# Mutational analysis of a nanobody designed against pig macrophage migration inhibitory factor

Target, macrophage migration inhibitory factor from Sus scrofa: MPMFVVNTNVPRASVPDGFLSELTQQLVQAMGKPAQYIAVHVVPDQLMAFGGSSEPCALCSLHSIGKIGGAQNRSYSKLLCGLLAERLRISPDRIYINYYDMNAANVGWNGSTFA

Starting nanobody (numbered sequentially, not by an antibody scheme): EVQLQASGGGLVQAGGSLRLSCAASGRTFSGLAIAWFRQAPGKEREFVTAIVGKGDFTSYTDSVKGRFTISRDNAKNTVYLEMNSLKPEDTAVYYCATPEDESAQGSILPEDYDYWGQGTQVTVSS

Computed backbone of the complex, before any changes:
Amino acid sequence: MPMFVVNTNVPRASVPDGFLSELTQQLVQAMGKPAQYIAVHVVPDQLMAFGGSSEPCALCSLHSIGKIGGAQNRSYSKLLCGLLAERLRISPDRIYINYYDMNAANVGWNGSTFA
Amino acid sequence: EVQLQASGGGLVQAGGSLRLSCAASGRTFSGLAIAWFRQAPGKEREFVTAIVGKGDFTSYTDSVKGRFTISRDNAKNTVYLEMNSLKPEDTAVYYCATPEDESAQGSILPEDYDYWGQGTQVTVSS
Repeated sequence: MPMFVVNTNVPRASVPDGFLSELTQQLVQAMGKPAQYIAVHVVPDQLMAFGGSSEPCALCSLHSIGKIGGAQNRSYSKLLCGLLAERLRISPDRIYINYYDMNAANVGWNGSTFA
Repeated sequence: EVQLQASGGGLVQAGGSLRLSCAASGRTFSGLAIAWFRQAPGKEREFVTAIVGKGDFTSYTDSVKGRFTISRDNAKNTVYLEMNSLKPEDTAVYYCATPEDESAQGSILPEDYDYWGQGTQVTVSS
């Protein structure tokens, strides 16, 4: 039940076609969860600063029921920072990703929870 | 702790239908992730479908989507796999599995599953 959000000051026009699909498929491979469980959200054109600078940057979150941990998160940071650098031209040192390991009882879907 | 019993396999002609069952004992299935995997001769186990959580969130591998349906009967502590429009490439030993803890829920990776039923053979003749 991975949920990945990117907030960025990169313009909408700079977001490539197919980026959402690419993020989804890369997360399938990295997390071993089917695409049907994955939600991705890219929010461009935001008023942002990182280190006092308005150069391209991103503030991201990855929520998941499991598949969150020290070694796994280091792998995700390498993958996701690489994708954002390649596709959105955001330097990896201007990207924060927060990781959240969710209890199944705290994730709702279709009028119920995953507990 | 958890024991799984898979049944319902058999020989069927292409285009036919089968219903597999996975019954659990030692633990209530309600809220548990139950996945079906299959293994054809000479191949590794592959993910087929899963049902997860009390809301019965389902997922399917692309090759079975629209033909297979997973469901759960909590009163009977049983998960079903309805297989329709069967093809020769569906021929495999089918296994049901569940993880020890919820962090592995819905995983497509066999190594994330701790408890496995015996396999049931499905053979689809052309």

All structures and binding effects are computed predictions, and experiments might show otherwise.

## Round 1: F57R

Following F57R, the binder–target complex shows impaired predicted binding. In the starting design, which serves as the first template, F57 of CDR2 rests against target Q36, Y37, W109 and F114. The arginine variant cannot be placed with confidence, plausibly because a flexible, charged side chain suits this largely aromatic patch poorly. The template is unchanged.

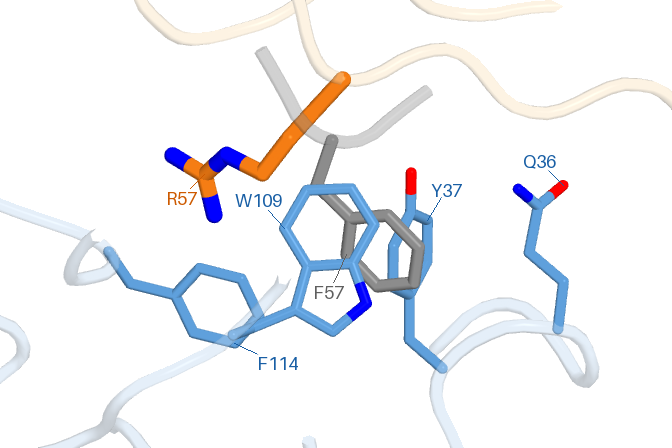
F57R beside target Q36, Y37, W109 and F114, with the old side chain gray, the new one orange and target residues blue. In every panel, a dashed line is a polar contact in that particular model; the text follows the consensus of the predictions, so the two can differ.

## Round 2: F57N and E102I

Applied to the template, F57N and E102I are predicted to disfavor binding. Asparagine removes the ring at binder position 57, while isoleucine cannot reproduce the hydrogen bond from the CDR3 glutamate to the backbone of target A104. No reliable pose emerges to separate these effects, and neither mutation is kept.

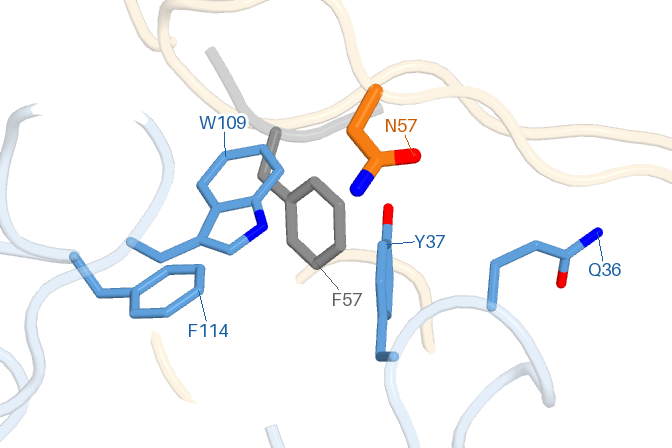
F57N with target Q36, Y37, W109 and F114.

## Round 3: F57V

With F57V, computed binding comes out weaker than for the template, and the pose is again uncertain. Valine is nonpolar but short, which suggests that spanning target Y37, W109 and F114 takes a broad ring as well as hydrophobicity. The binder retains F57.

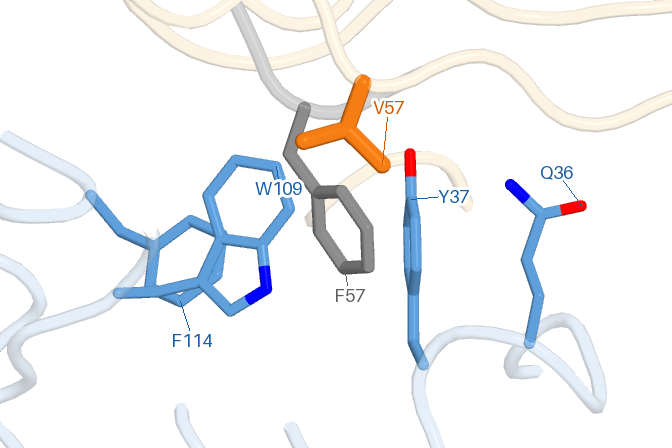
F57V with target Q36, Y37, W109 and F114.

## Round 4: G55A and Q105L

The modelled interface with G55A and Q105L is likely better than that of the template. In CDR3, L105 preserves the backbone hydrogen bond to target K33 and packs against target F114, whose backbone the glutamine had hydrogen-bonded. In CDR2, A55 only grazes target S112, and S59 loses its packing against target Q36. Nonpolar contact with F114 may account for the gain, although neither mutation is tested alone. Both enter the template.

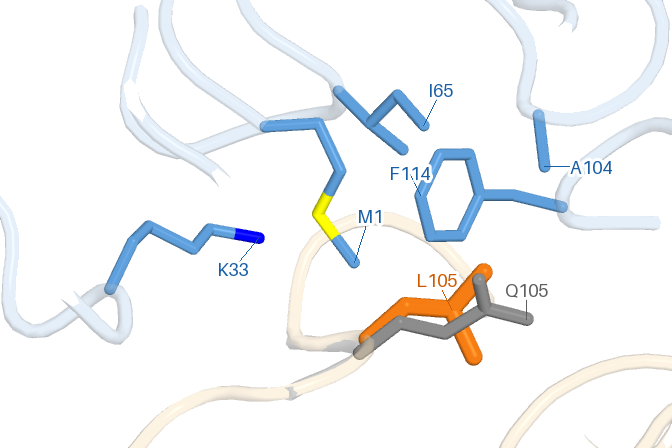
Q105L with target M1, K33, I65, A104 and F114.

## Round 5: G31D, G106R and L109P

Together, G31D, G106R and L109P push predicted binding sharply downward. Binder G31 in CDR1 has no stable target contact; in CDR3, G106 skims target M1, G32 and P34, and L109 rests on target G32. Arginine may crowd the interface and proline may distort the loop, but there is no dependable pose to confirm either idea. The set is discarded.

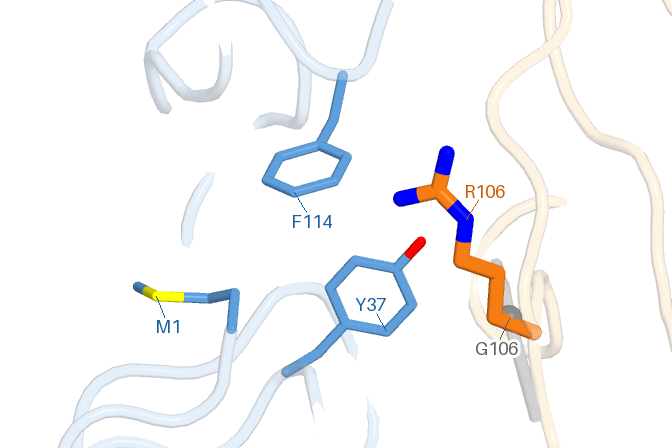
G106R with target M1, Y37 and F114.

## Round 6: V52I

V52I improves predicted affinity over the template. This CDR2 valine packs against target F114, whereas isoleucine, one methylene larger, only brushes target M1 and F114. The contacts therefore do not explain the gain. I52 is carried forward.

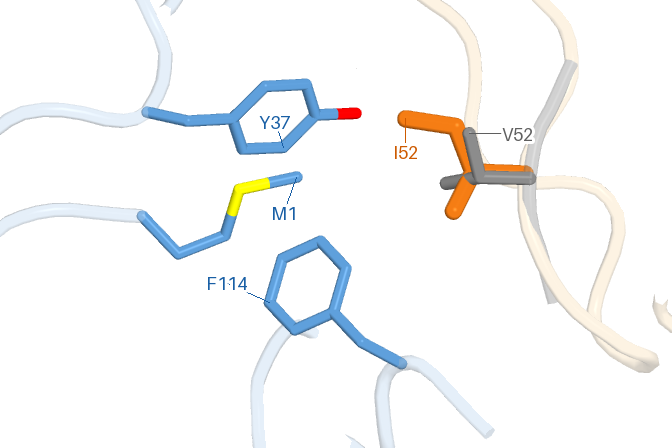
V52I with target M1, Y37 and F114.

## Round 7: A55T, T58S and I108L

Following A55T, T58S and I108L, the modelled complex shows impaired binding. In CDR2, T55 gains packing against target W109 and F114, but S58 lacks the backbone hydrogen bond that T58 makes to target Y37. In CDR3, L108 keeps the isoleucine's contacts with target G32 and P34 and adds K33.

Nearby, binder I52 and F57 gain contacts with target Y37, while K54 loses its backbone bond to target A115 and F57 leaves target S112 and T113. Losses along the target's C-terminal segment may outweigh the added packing. The template stands.

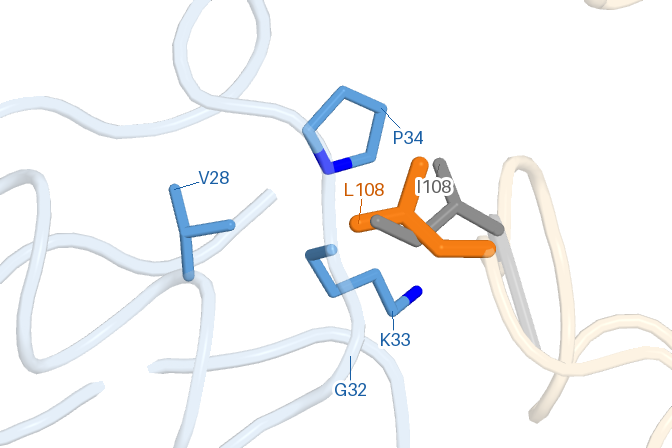
I108L with target V28, G32, K33 and P34.

## Round 8: F57H, G106A and L109I

Applied to the template, F57H, G106A and L109I strongly disfavor predicted binding. H57 still meets target W109 and F114, but trades packing against S112 and T113 for a hydrogen bond to the T113 backbone. A106 presses against target M1, P34 and Y37, and I109 stays on target G32. Elsewhere in CDR3, E102 and S103 lose their hydrogen bonds to target A104 and K33, respectively. The added methyl at position 106 may displace the loop, and histidine may be too polar for its patch. None is retained.

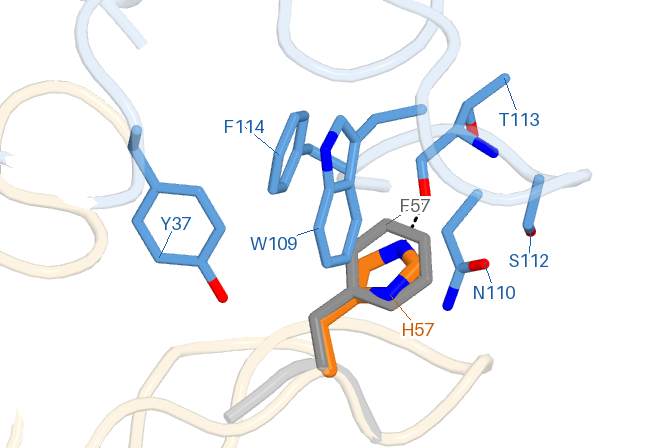
F57H with target Y37, W109, N110, S112, T113 and F114.

## Round 9: A33S, I52V and L105M

With A33S, I52V and L105M, predicted binding comes out weaker than for the template. Binder position 33 in CDR1 makes no lasting contact either way. V52 packs against target Y37 and F114, and M105 against target M1 and F114. As in round 7, however, binder K54 loses its bond to target A115, and F57 shifts from target S112 and T113 toward Y37. Undoing the favorable V52I mutation probably contributes, and the template is kept.

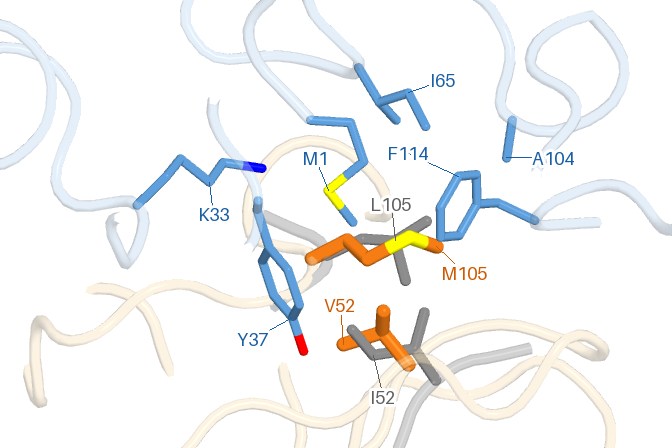
L105M and I52V with target M1, K33, Y37, I65, A104 and F114.

## Round 10: K54P

The computed interface for K54P is likely better than that of the template. Proline gives up the backbone hydrogen bond to target A115 but packs against both F114 and A115. Binder I52 now settles against target M1, Y37 and F114, although F57 leaves target S112 and T113 and T58 loses its bond to target Y37. Proline restricts the backbone and may hold CDR2 in a shape suited to this nonpolar surface. P54 joins the template.

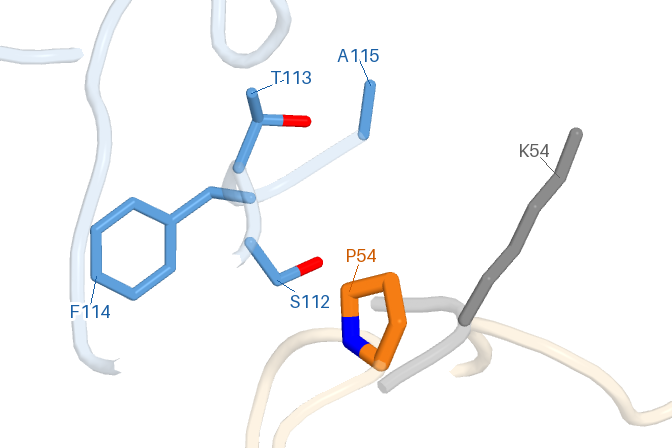
K54P with target S112, T113, F114 and A115.

## Round 11: L105W and G106A

In combination, L105W and G106A drive expected binding steeply downward. In the template, L105 makes a backbone hydrogen bond to target K33, and G106 lies lightly against target G32, K33, P34 and Y37. Enlarging both residues may leave CDR3 too bulky to fit, though the variant yields no trustworthy pose. Both mutations are dropped.

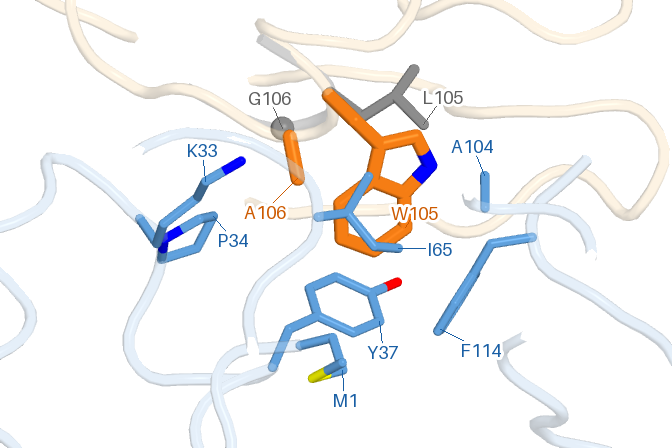
L105W and G106A with target M1, K33, P34, Y37, I65, A104 and F114.

## Round 12: I108N

I108N diminishes predicted affinity relative to the template. Asparagine keeps the backbone hydrogen bond with target G32 and the packing against G32 and P34, but no longer packs against K33. Binder F47 gains contact with target P34. A polar amide is probably a poorer cover for this target loop than a hydrocarbon side chain. I108 remains.

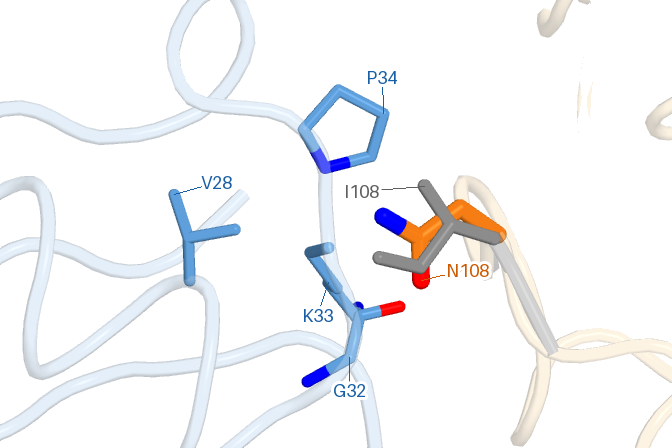
I108N with target V28, G32, K33 and P34.

## Round 13: A33P, S103D and A104G

Following A33P, S103D and A104G, the complex shows improved predicted binding. Where binder S103 makes only glancing contacts, D103 hydrogen-bonds through its backbone to target K33 and through its side chain to the backbone of target K67. Binder G104 grazes target K33, L105 gains packing against target M1 and I65, and P33 has no stable contact. Aspartate plausibly suits this lysine-flanked site, and glycine may help CDR3 settle, but their contributions and that of proline are unresolved. All three are carried forward.

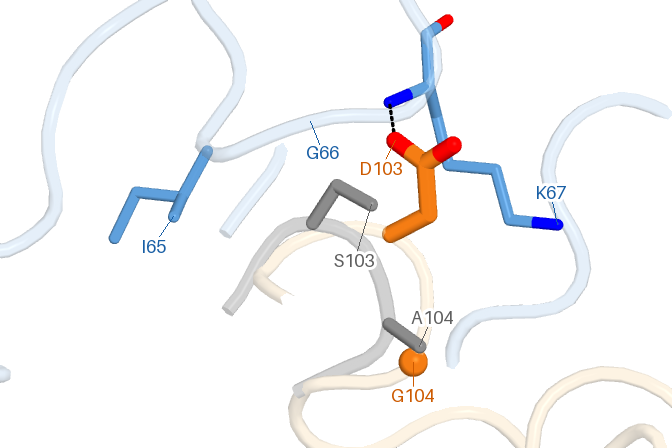
S103D and A104G with target I65, G66 and K67.

## Round 14: P54F and A55V

Applied to the template, P54F and A55V are predicted to disfavor binding severely. Proline's packing against target F114 and A115 gives way to marginal contacts with S112, T113 and A115. V55 keeps target W109 and adds S112, but binder F57 and Y60 lose their backbone hydrogen bonds to target Y37 and Q36, respectively. The larger residues may lever CDR2 out of position. Neither is adopted.

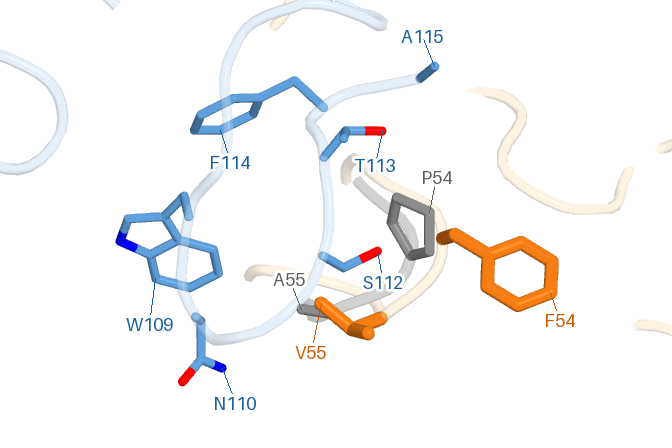
P54F and A55V with target W109, N110, S112, T113, F114 and A115.

## Round 15: I52Y

With I52Y, modelled binding comes out far weaker than for the template. Isoleucine contacts target M1, Y37 and F114, whereas tyrosine retains only F114. Binder A55 leaves target W109, and F57 and S59 lose their hydrogen bonds to target Y37, although T58 gains backbone bonds to target Q36 and Y37. The ring appears too large to fit without rearranging CDR2. The template keeps I52.

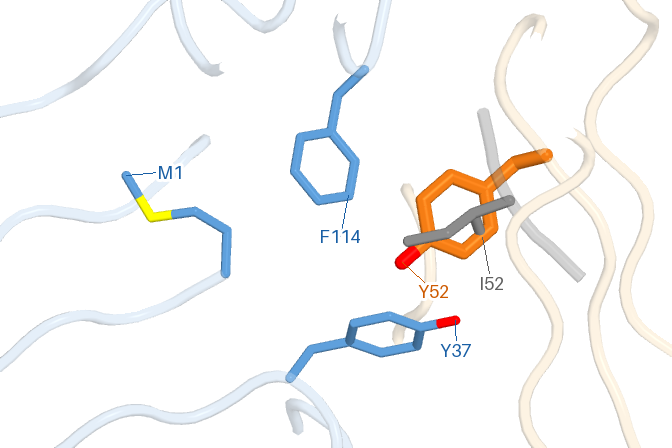
I52Y with target M1, Y37 and F114.

## Round 16: A50L, G53N and L109Y

Collectively, A50L, G53N and L109Y push predicted binding far downward. In CDR2, L50 gains packing against target P34 and Y37, while N53 loses the glycine's faint contact with target F114. In CDR3, Y109 stays on target G32 and adds a hydrogen bond to the backbone of target Q29. Despite further new contacts elsewhere, binder I52 leaves target M1, P54 leaves target F114, and S59 loses its hydrogen bond to target Y37. The added bulk may disturb the existing CDR2 fit, and the set is not kept.

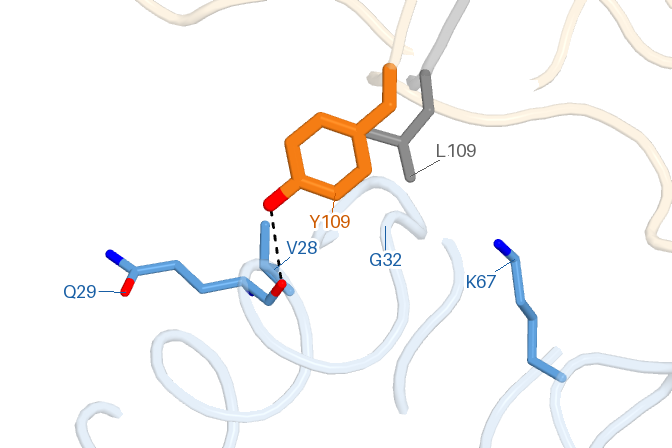
L109Y with target V28, Q29, G32 and K67.

## Final design

The best design is the template from round 13: EVQLQASGGGLVQAGGSLRLSCAASGRTFSGLPIAWFRQAPGKEREFVTAIIGPADFTSYTDSVKGRFTISRDNAKNTVYLEMNSLKPEDTAVYYCATPEDEDGLGSILPEDYDYWGQGTQVTVSS

It carries A33P, V52I, K54P, G55A, S103D, A104G and Q105L. Its predicted binding is far better than that of the starting design, and its interface is modelled with confidence.

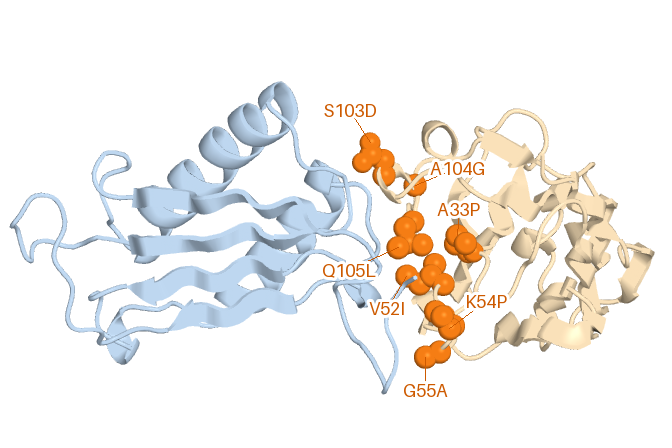
The final complex, with the target pale blue, the binder pale orange and side chains that differ from the start as orange spheres.

## What the target favors in a binder

The predictions favor a compact, nonpolar CDR2 against target M1, Y37, W109 and F114: isoleucine at binder position 52, proline at 54, phenylalanine at 57 and probably a small residue at 55. Binder F57, S59 and Y60 add hydrogen bonds to target Y37 or Q36.

In CDR3, they favor aliphatic side chains at 105, against target M1 and I65, and at 108 and 109, over the target loop around G32. Backbone hydrogen bonds tie CDR3 to target G32 and K33. Acidic residues complete the interface: binder E102 and D103 bond to the backbones of target A104 and K67, and binder D112 forms a salt bridge with that same lysine.

The predictions disfavor arginine or valine at binder position 57, tyrosine at 52 and asparagine at 108. Replacing binder G106 or L109, or adding bulk at 50 and 53–55, also fares poorly, though that evidence comes from combined mutations and G55A is part of a favorable pair. Extra contacts often fail to improve predicted binding when they displace existing ones.